Side-chain swaps in a minibinder against a VapC family toxin

The binder covers a varied surface on a type II toxin-antitoxin system VapC family toxin from a Deltaproteobacteria bacterium: a cluster of acidic side chains, a largely nonpolar patch between helices, and a loop with exposed backbone. The 67-residue binder meets it with its first helix and a long loop.

Target sequence: MRGTSSVARLASHATGVGVADDLRWTIDTAPLLTYLAGSPQVLPRRARRALEAARAGRGRIGVCTVSLFEVALLAERGCVTLGRPFDAWCDLLERTPGLGLLPLERPHISEARALPLLRDPFDRLIAGTALALGLPLITPDRRIAGAGRLKIVW

Starting binder sequence: SVEERYFRSIDIIVKDTVKYLKKNGMTPKEIFAQVKPIGGVRLNARSPDNPDKPFSFEAVLEERYAA

A model of the two together, with the target as the first chain:
């Protein structure tokens, strides 16, 4: 029933005018991977505090499903190693405390369309998702904020 | 490309990590001893001296810290 339960959560999220009850941040692909790798976990204090808070149950960090496809491509190209098949990795991500998957939806795409100065489609879709939800984005890349009123946590 | 996007962000993360470690009198080895990985993910980064060859994130961090 995992997928069916997720449909109910997605429907509620998709019809929500703003933020889900406990959703407080979104996260970009590279900092997500750095957090999961556990390699020198010296993310800047604001990013680290958000991840620690989410792990402790004080809000959740949303991961756009566009990042899942980006990870798949990065693994194919040898930029990262997942340690398991991609689908098993996605299952593990879904069970990670404090993280939640954000399916790409029409309002996210509508916001991404309003960011033509961001040329990279992953930048646009990830930024568009954060803007549509009214949530800050955890990312080292401040250039992604320059195209709009996106709040950056770093 | 996805590689360019990834390495641009990873380069910033490495730089910020080195700056943090040096400011606090810490070494990369001290941080690696505290690592508790989730899910077995391993990252590659790129060395300024050898940009065409992928290196582990840890090796690049140690290289940049020593510079």
């Amino acid at each position: 029933m995992r997928g069916t339960s997720s449909v109910a959560r997605l429907a509620s999220h998709a019809t929500g005018v703003g933020v889900a009850d406990d959703l407080r941040w979104t996260i970009d692909t590279a900092p997500l991977l750095t957090y999961l790798a556990g390699s020198p976990q010296v993310l800047p204090r604001r990013a680290r505090r958000a991840l620690e808070a989410a792990r402790a149950g004080r809000g959740r960090i949303g991961v756009c499903t566009v990042s899942l496809f980006e990870v798949a491509l990065l693994a194919e190209r040898g930029c990262v190693t997942l340690g398991r098949p991609f689908d098993a990795w996605c299952d593990l991500l879904e069970r990670t405390p404090g993280l939640g998957l954000l399916p790409l939806e029409r309002p996210h795409i509508s916001e991404a369309r309003a960011l033509p100065l961001l040329r990279d489609p992953f930048d646009r879709l990830i930024a568009g998702t954060a803007l549509a939800l009214g949530l800050p984005l955890i990312t080292p890349d401040r250039r992604i904020a320059g195209a709009g009123r996106l709040k950056i946590v770093w | 490309s996805v590689e360019e996007r990834y390495f641009r962000s990873i380069d910033i993360i490495v730089k910020d990590t080195v700056k943090y470690l040096k400011k606090n009198g810490m070494t990369p080895k001290e941080i690696f001893a505290q690592v508790k990985p989730i899910g077995g993910v391993r990252l590659n980064a790129r060395s300024p001296d050898n940009p065409d060859k992928p290196f582990s994130f840890e090796a690049v961090l140690e290289e940049r810290y020593a510079a």

Every structure and binding outcome here is a computational prediction, not a measurement. Each variant is made from, and compared with, the best design so far, called the working design. Swaps are always in the binder, and target residues are identified as such.

What does R5N do, replacing a first-helix arginine that forms salt bridges with target D28, E70, D120 and D123 and rests against target F122? Predicted binding is reduced. Asparagine makes only a hydrogen bond to target D123, probably lacking the reach and charge to serve the whole acidic cluster.

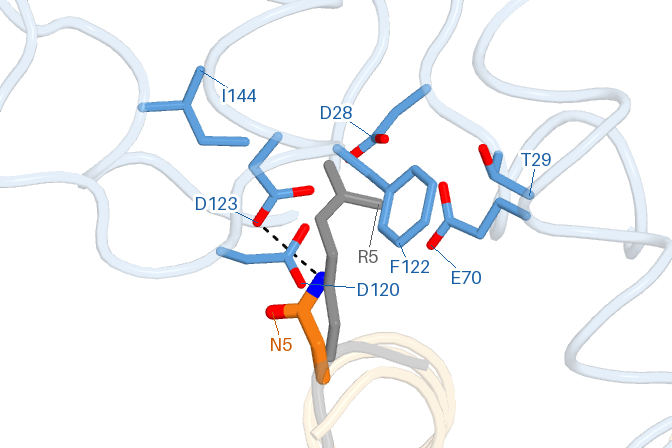
R5N beside target D28, E70, D120 and D123, with the old side chain gray, the new one orange and target residues blue. In every panel, a dashed line is a polar contact in that particular model; the text goes by what most predictions agree on, which may be fewer bonds.

How does D16E fare, farther along that helix, where aspartate hydrogen-bonds to target W154? Predicted binding is essentially unchanged, and D16 stays. Glutamate makes the same bond, so its extra length seems to matter little.

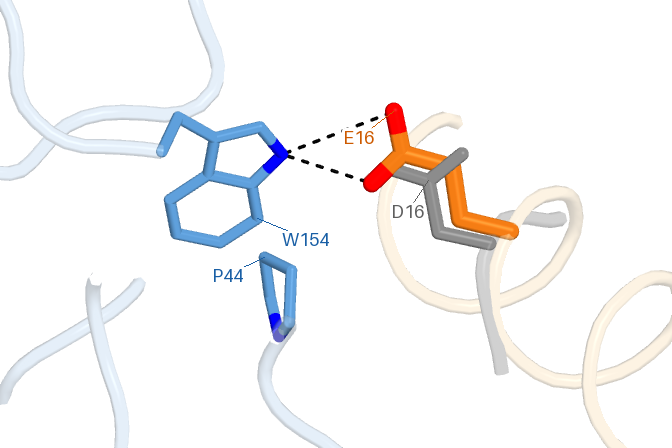
D16E with target P44 and W154.

What about S9N with F57G? The first-helix serine grazes target A30, P140 and D141, while the third-helix phenylalanine has no lasting target contact. The pair is expected to reduce affinity. N9 settles against target P140, which does not explain the loss. Glycine may weaken the third helix, but neither swap is tested alone.

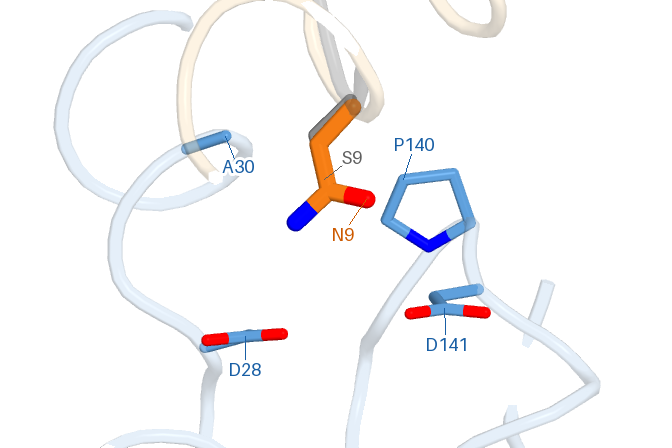
S9N near target A30, P140 and D141.

What follows from V35L and L43I in the binder's loop, where valine touches target G38 and S39 and leucine lies against target L33, T34, A37 and V80? Predicted binding is greatly reduced. L35 meets target V42 instead, I43 has no stable contact, and binder Y6 loses its hydrogen bond to the backbone of target C79. The loop appears to sit differently, through either swap or both.

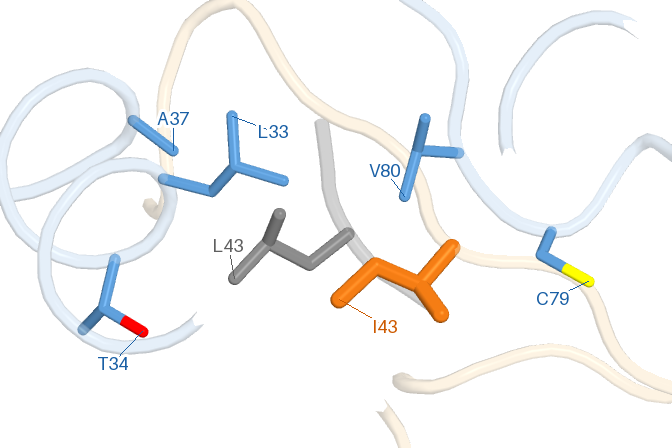
L43I among target L33, T34, A37 and V80.

How does the complex respond to R5F with N44Y? The arginine bridges the acidic cluster, and the loop asparagine hydrogen-bonds to the backbone of target G78 and C79. This variant is predicted to destabilize the complex. Y44 keeps the bond to target C79 and touches target V80 and T81, but loses the bond to target G78. F5 merely leans on target D120, making the missing salt bridges a plausible contributor.

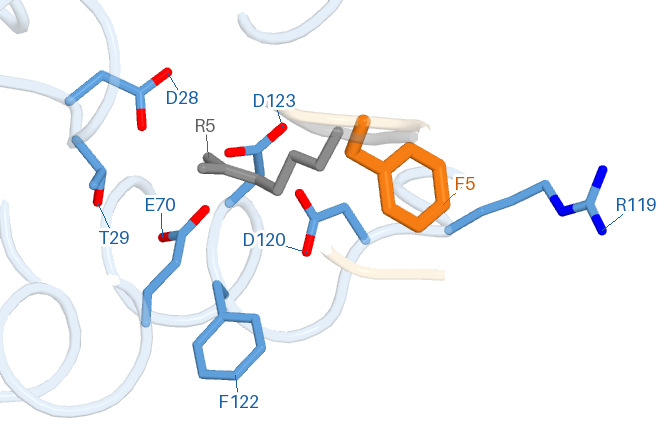
R5F with target D28, E70, D120 and D123.

What happens with L43R and L61I, replacing the leucine on the nonpolar patch and a third-helix leucine with no regular target contact? Predicted binding is about the same, and neither is kept. R43 lies along target L33 and hydrogen-bonds to target T34, so its hydrocarbon stem and polar tip may together stand in for leucine.

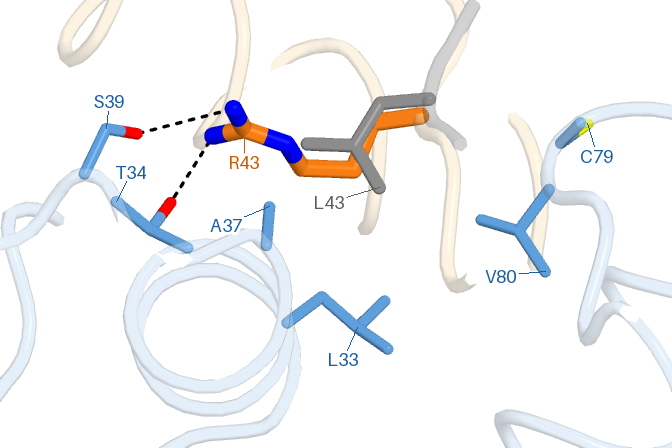
L43R near target L33, T34 and A37.

What comes of Y6M with D16V? The first-helix tyrosine nestles against target L33, L74, C79 and V80 and bonds to the backbone of that cysteine, while the aspartate bonds to target W154. A large drop in affinity is expected. M6 touches target A30, L33 and L74, and V16 touches target P44. Both hydrogen bonds are gone, and nonpolar contact apparently does not compensate.

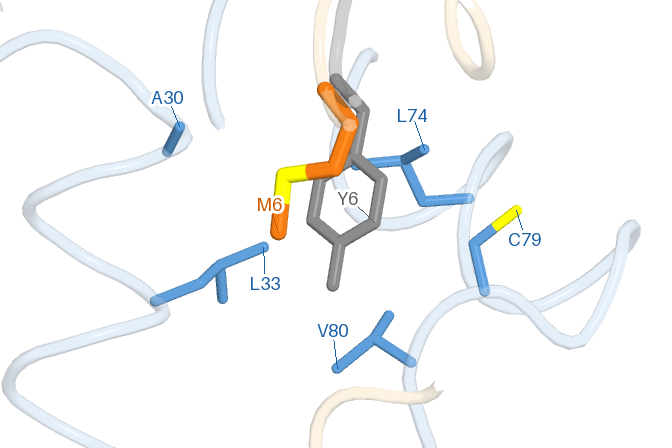
Y6M with target A30, L33, L74, C79 and V80.

What does P54I do to a loop position with no persistent target contact? Predicted binding is improved, and I54 enters the working design. The isoleucine only brushes target G78, so contacts do not explain the gain. Removing proline's backbone restraint may let the loop settle more favorably.

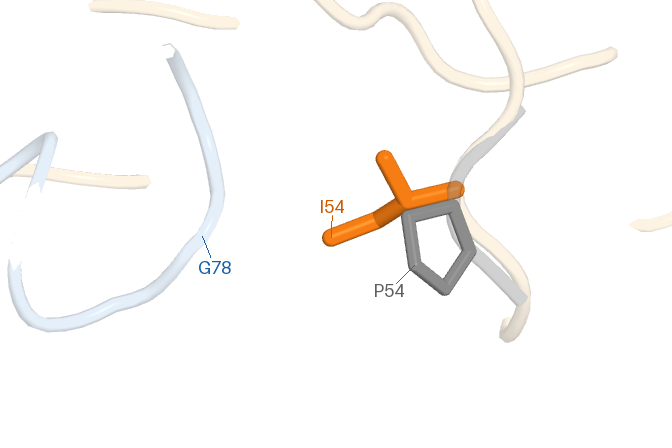
P54I beside target G78.

What is the effect of I10H with R42F? The first-helix isoleucine skims target A30 and T34, and the loop arginine shares a backbone hydrogen bond with target T81. Predicted binding is sharply reduced. F42 keeps that bond, H10 finds no lasting partner, and binder Y6 loses its bond to target C79. Histidine may disturb how the helix sits, though the two swaps cannot be separated.

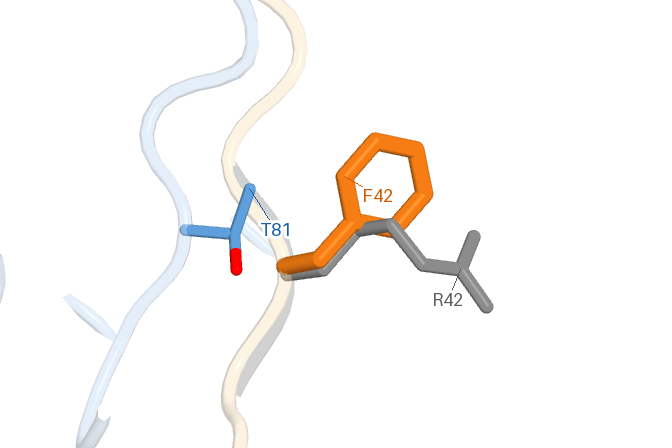
R42F next to target T81.

How does R5K fare, putting another positive side chain where arginine spans the acidic cluster? It is expected to reduce affinity. Lysine pairs with target E70, D120 and D123 but loses target D28 and F122. Charge alone seems insufficient: arginine's broad, flat tip can donate hydrogen bonds across a wider span.

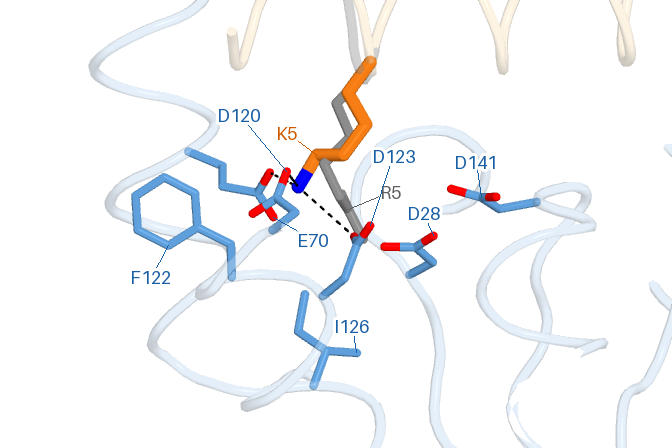
R5K with target D28, E70, D120, F122 and D123.

And R5V, in place of the same salt-bridging arginine? Predicted binding is reduced. Valine touches only target D120. Short and uncharged, it probably leaves the target's acidic groups without a partner.

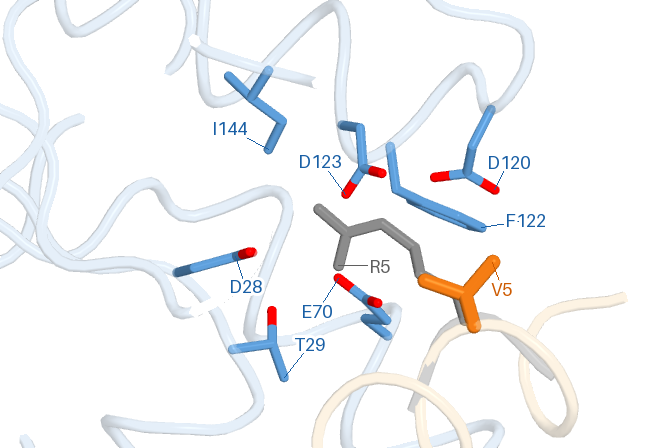
R5V facing target D28, E70, D120 and D123.

What do R8S and Q34F bring? The first-helix arginine sits near the like charge of target R143, and the second-helix glutamine lightly touches target Q41. The pair is predicted to destabilize the complex severely. S8 has no consistent contact, F34 rests on target V42, and the binder shifts, parting its Y6 from target C79. That movement may outweigh any relief of charge repulsion, but which swap causes it is unclear.

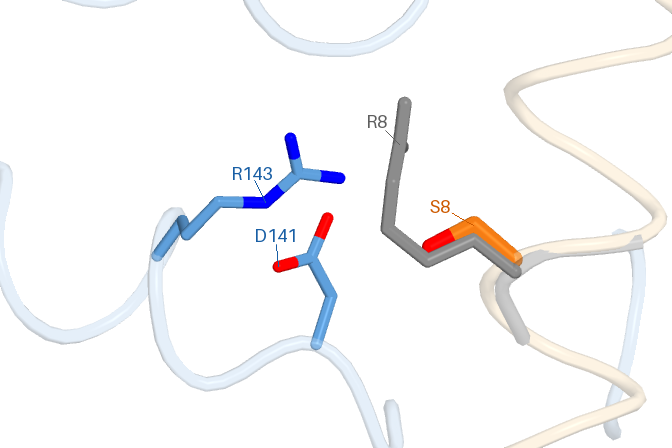
R8S with target D141 and R143.

What about Y6R with I54L? The tyrosine lies against target L74, C79 and V80 and holds its backbone hydrogen bond, while the isoleucine grazes target G78. Affinity is expected to fall steeply. L54 rests on target G78. R6 keeps target L74 and forms a salt bridge with target E70, but gives up target C79 and V80. Binder R5 also loses its close packing against target E70 and F122, suggesting that the neighboring arginines compete.

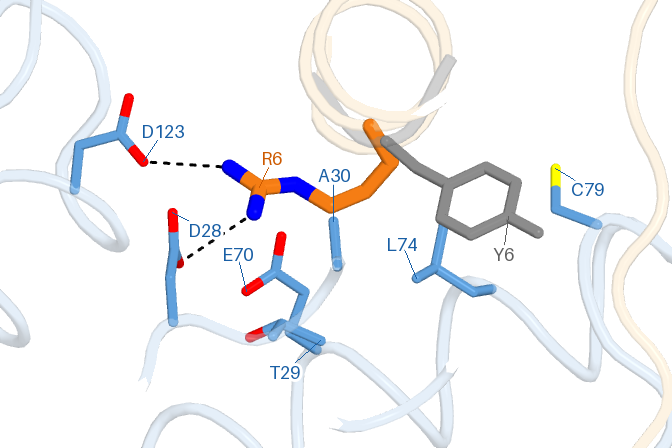
Y6R among target E70, L74 and C79.

How does L43S play out, where the loop leucine covers target L33, T34 and A37? Predicted binding is reduced. Serine scarcely reaches those residues, and binder Y6 loses its bond to target C79. A small polar side chain likely leaves this patch underfilled.

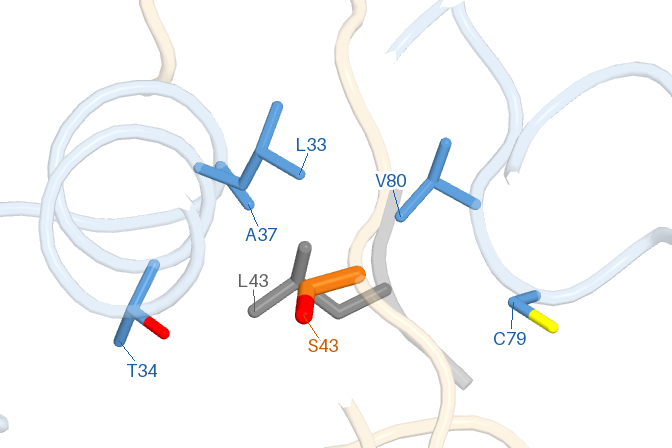
L43S near target L33, T34, A37, C79 and V80.

What results from Y6I with V41M? The tyrosine touches target L74, C79 and V80, and the loop valine meets target L33, L36, A37 and L82. Predicted binding is greatly reduced. M41 keeps the valine's partners and adds target V80 and W89. I6 contacts target T29, A30 and L74 but not the target's loop, and binder E3 loses its salt bridge with target R77. The losses along the helix may outweigh methionine's added contact.

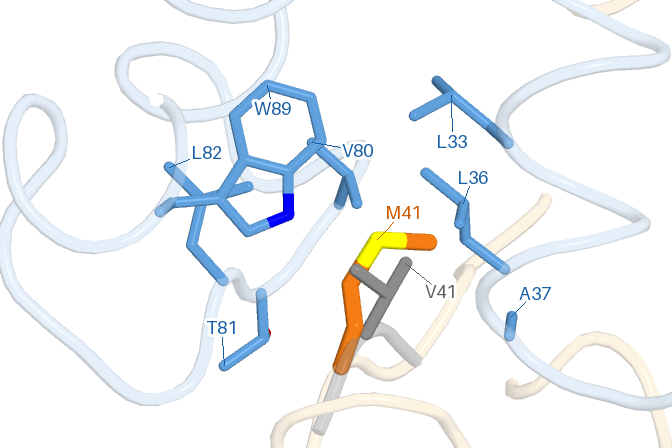
V41M with target L33, L36, A37, V80, L82 and W89.

What do D16N and T17A do in the first helix? The aspartate touches target P44 and bonds to target W154, while the threonine rests on target V42 and bonds to its backbone. Together they are expected to enhance affinity, and both join the working design. N16 only grazes target W154, A17 stays on target V42, and binder I13 and F57 now reach that valine too. Closer nonpolar packing may repay the lost hydrogen bonds, though neither swap can take sole credit.

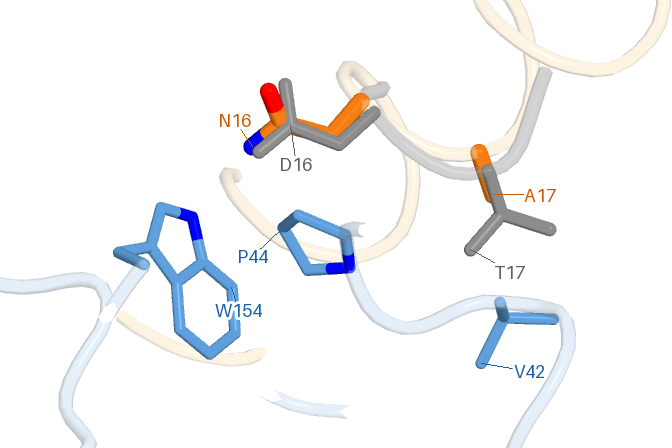
D16N and T17A with target V42, P44 and W154.

What does Y6V do by itself, where tyrosine contacts target L33, L74, C79 and V80? It is predicted to destabilize the complex greatly. Valine meets target T29, A30 and L74, with no bond to target C79. This single swap suggests that tyrosine's long ring and hydroxyl are needed to reach the target's loop.

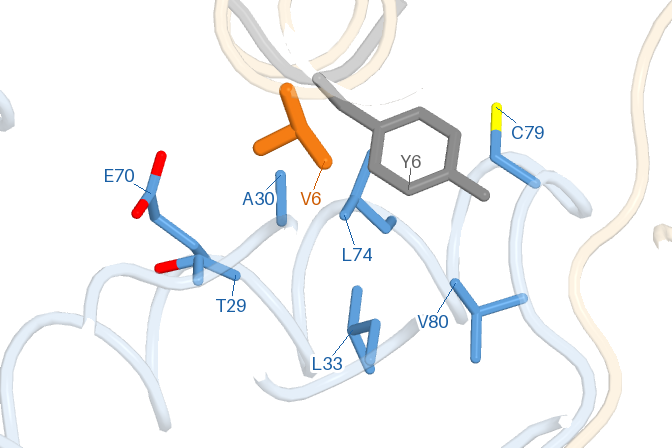
Y6V among target T29, A30, L33, L74, C79 and V80.

How about N16Q, lengthening the asparagine that brushes target W154? Predicted binding is effectively unchanged, so N16 remains. Glutamine hydrogen-bonds to target W154, while binder I13 loses touch with target A30 and L43. The changes may cancel, or the bond may be worth little.

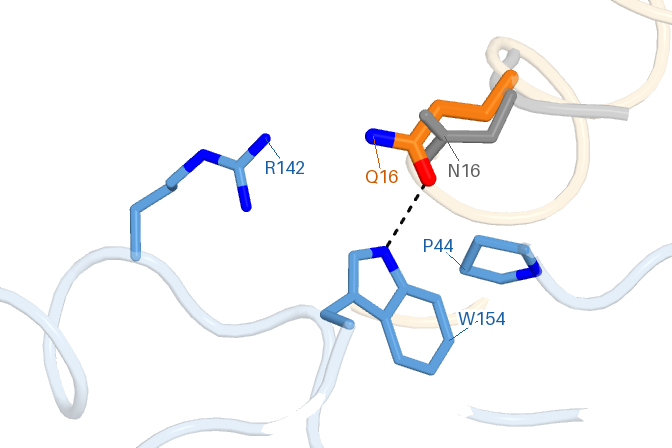
N16Q near target P44, R142 and W154.

What follows from V35A with L43I, where the loop valine touches target G38 and the leucine covers target L33, T34 and A37? The pair is predicted to stabilize the complex, and both swaps are kept. A35 makes only faint contact, while I43 holds the leucine's partners and adds target V80. Binder K36 gains a backbone hydrogen bond with target G38, and binder F32 meets target S39. Since L43I fares badly alongside V35L, a small residue at 35 may let the loop draw closer, although the working design also differs between those variants.

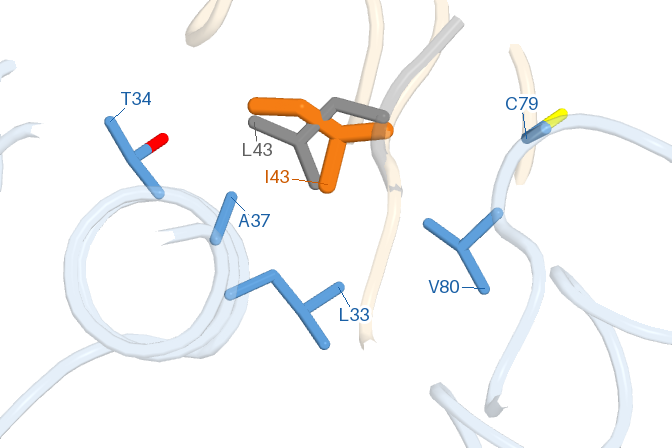
L43I with target L33, T34, A37, C79 and V80.

The best design overall carries D16N, T17A, V35A, L43I and P54I. Its predicted binding is greatly improved over the start, and its interface is modelled with confidence.

Final binder sequence: SVEERYFRSIDIIVKNAVKYLKKNGMTPKEIFAQAKPIGGVRINARSPDNPDKIFSFEAVLEERYAA

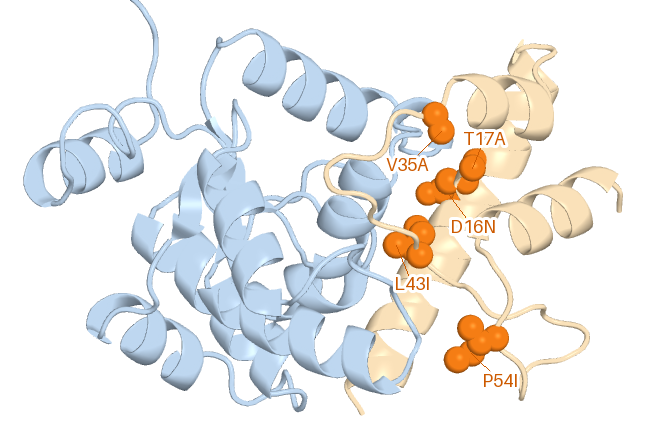
The whole final complex, with the target pale blue, the binder pale orange and side chains that differ from the start as orange spheres.

What does this target want from a binder? The predictions favor two anchors on the first helix: arginine at 5, spanning target D28, E70, D120 and D123, and tyrosine at 6, lying on target L33, L74 and V80 and bonding to the backbone of target C79. In the binder's loop, the best model has nonpolar side chains at 38, 41 and 43, with backbone hydrogen bonds from 36, 38, 39, 42 and 44. Alanine at 35 with isoleucine at 43 is favored as a pair, as is asparagine at 16 with alanine at 17. Position 16 accepts several polar side chains, and isoleucine is preferred to proline at 54.

The predictions argue against replacing R5, even with lysine, against trading Y6 for an aliphatic or positive side chain, and against shrinking 43 to serine. They also suggest caution with extra bulk at 34 or 35, and with any swap that draws Y6 away from the target's backbone.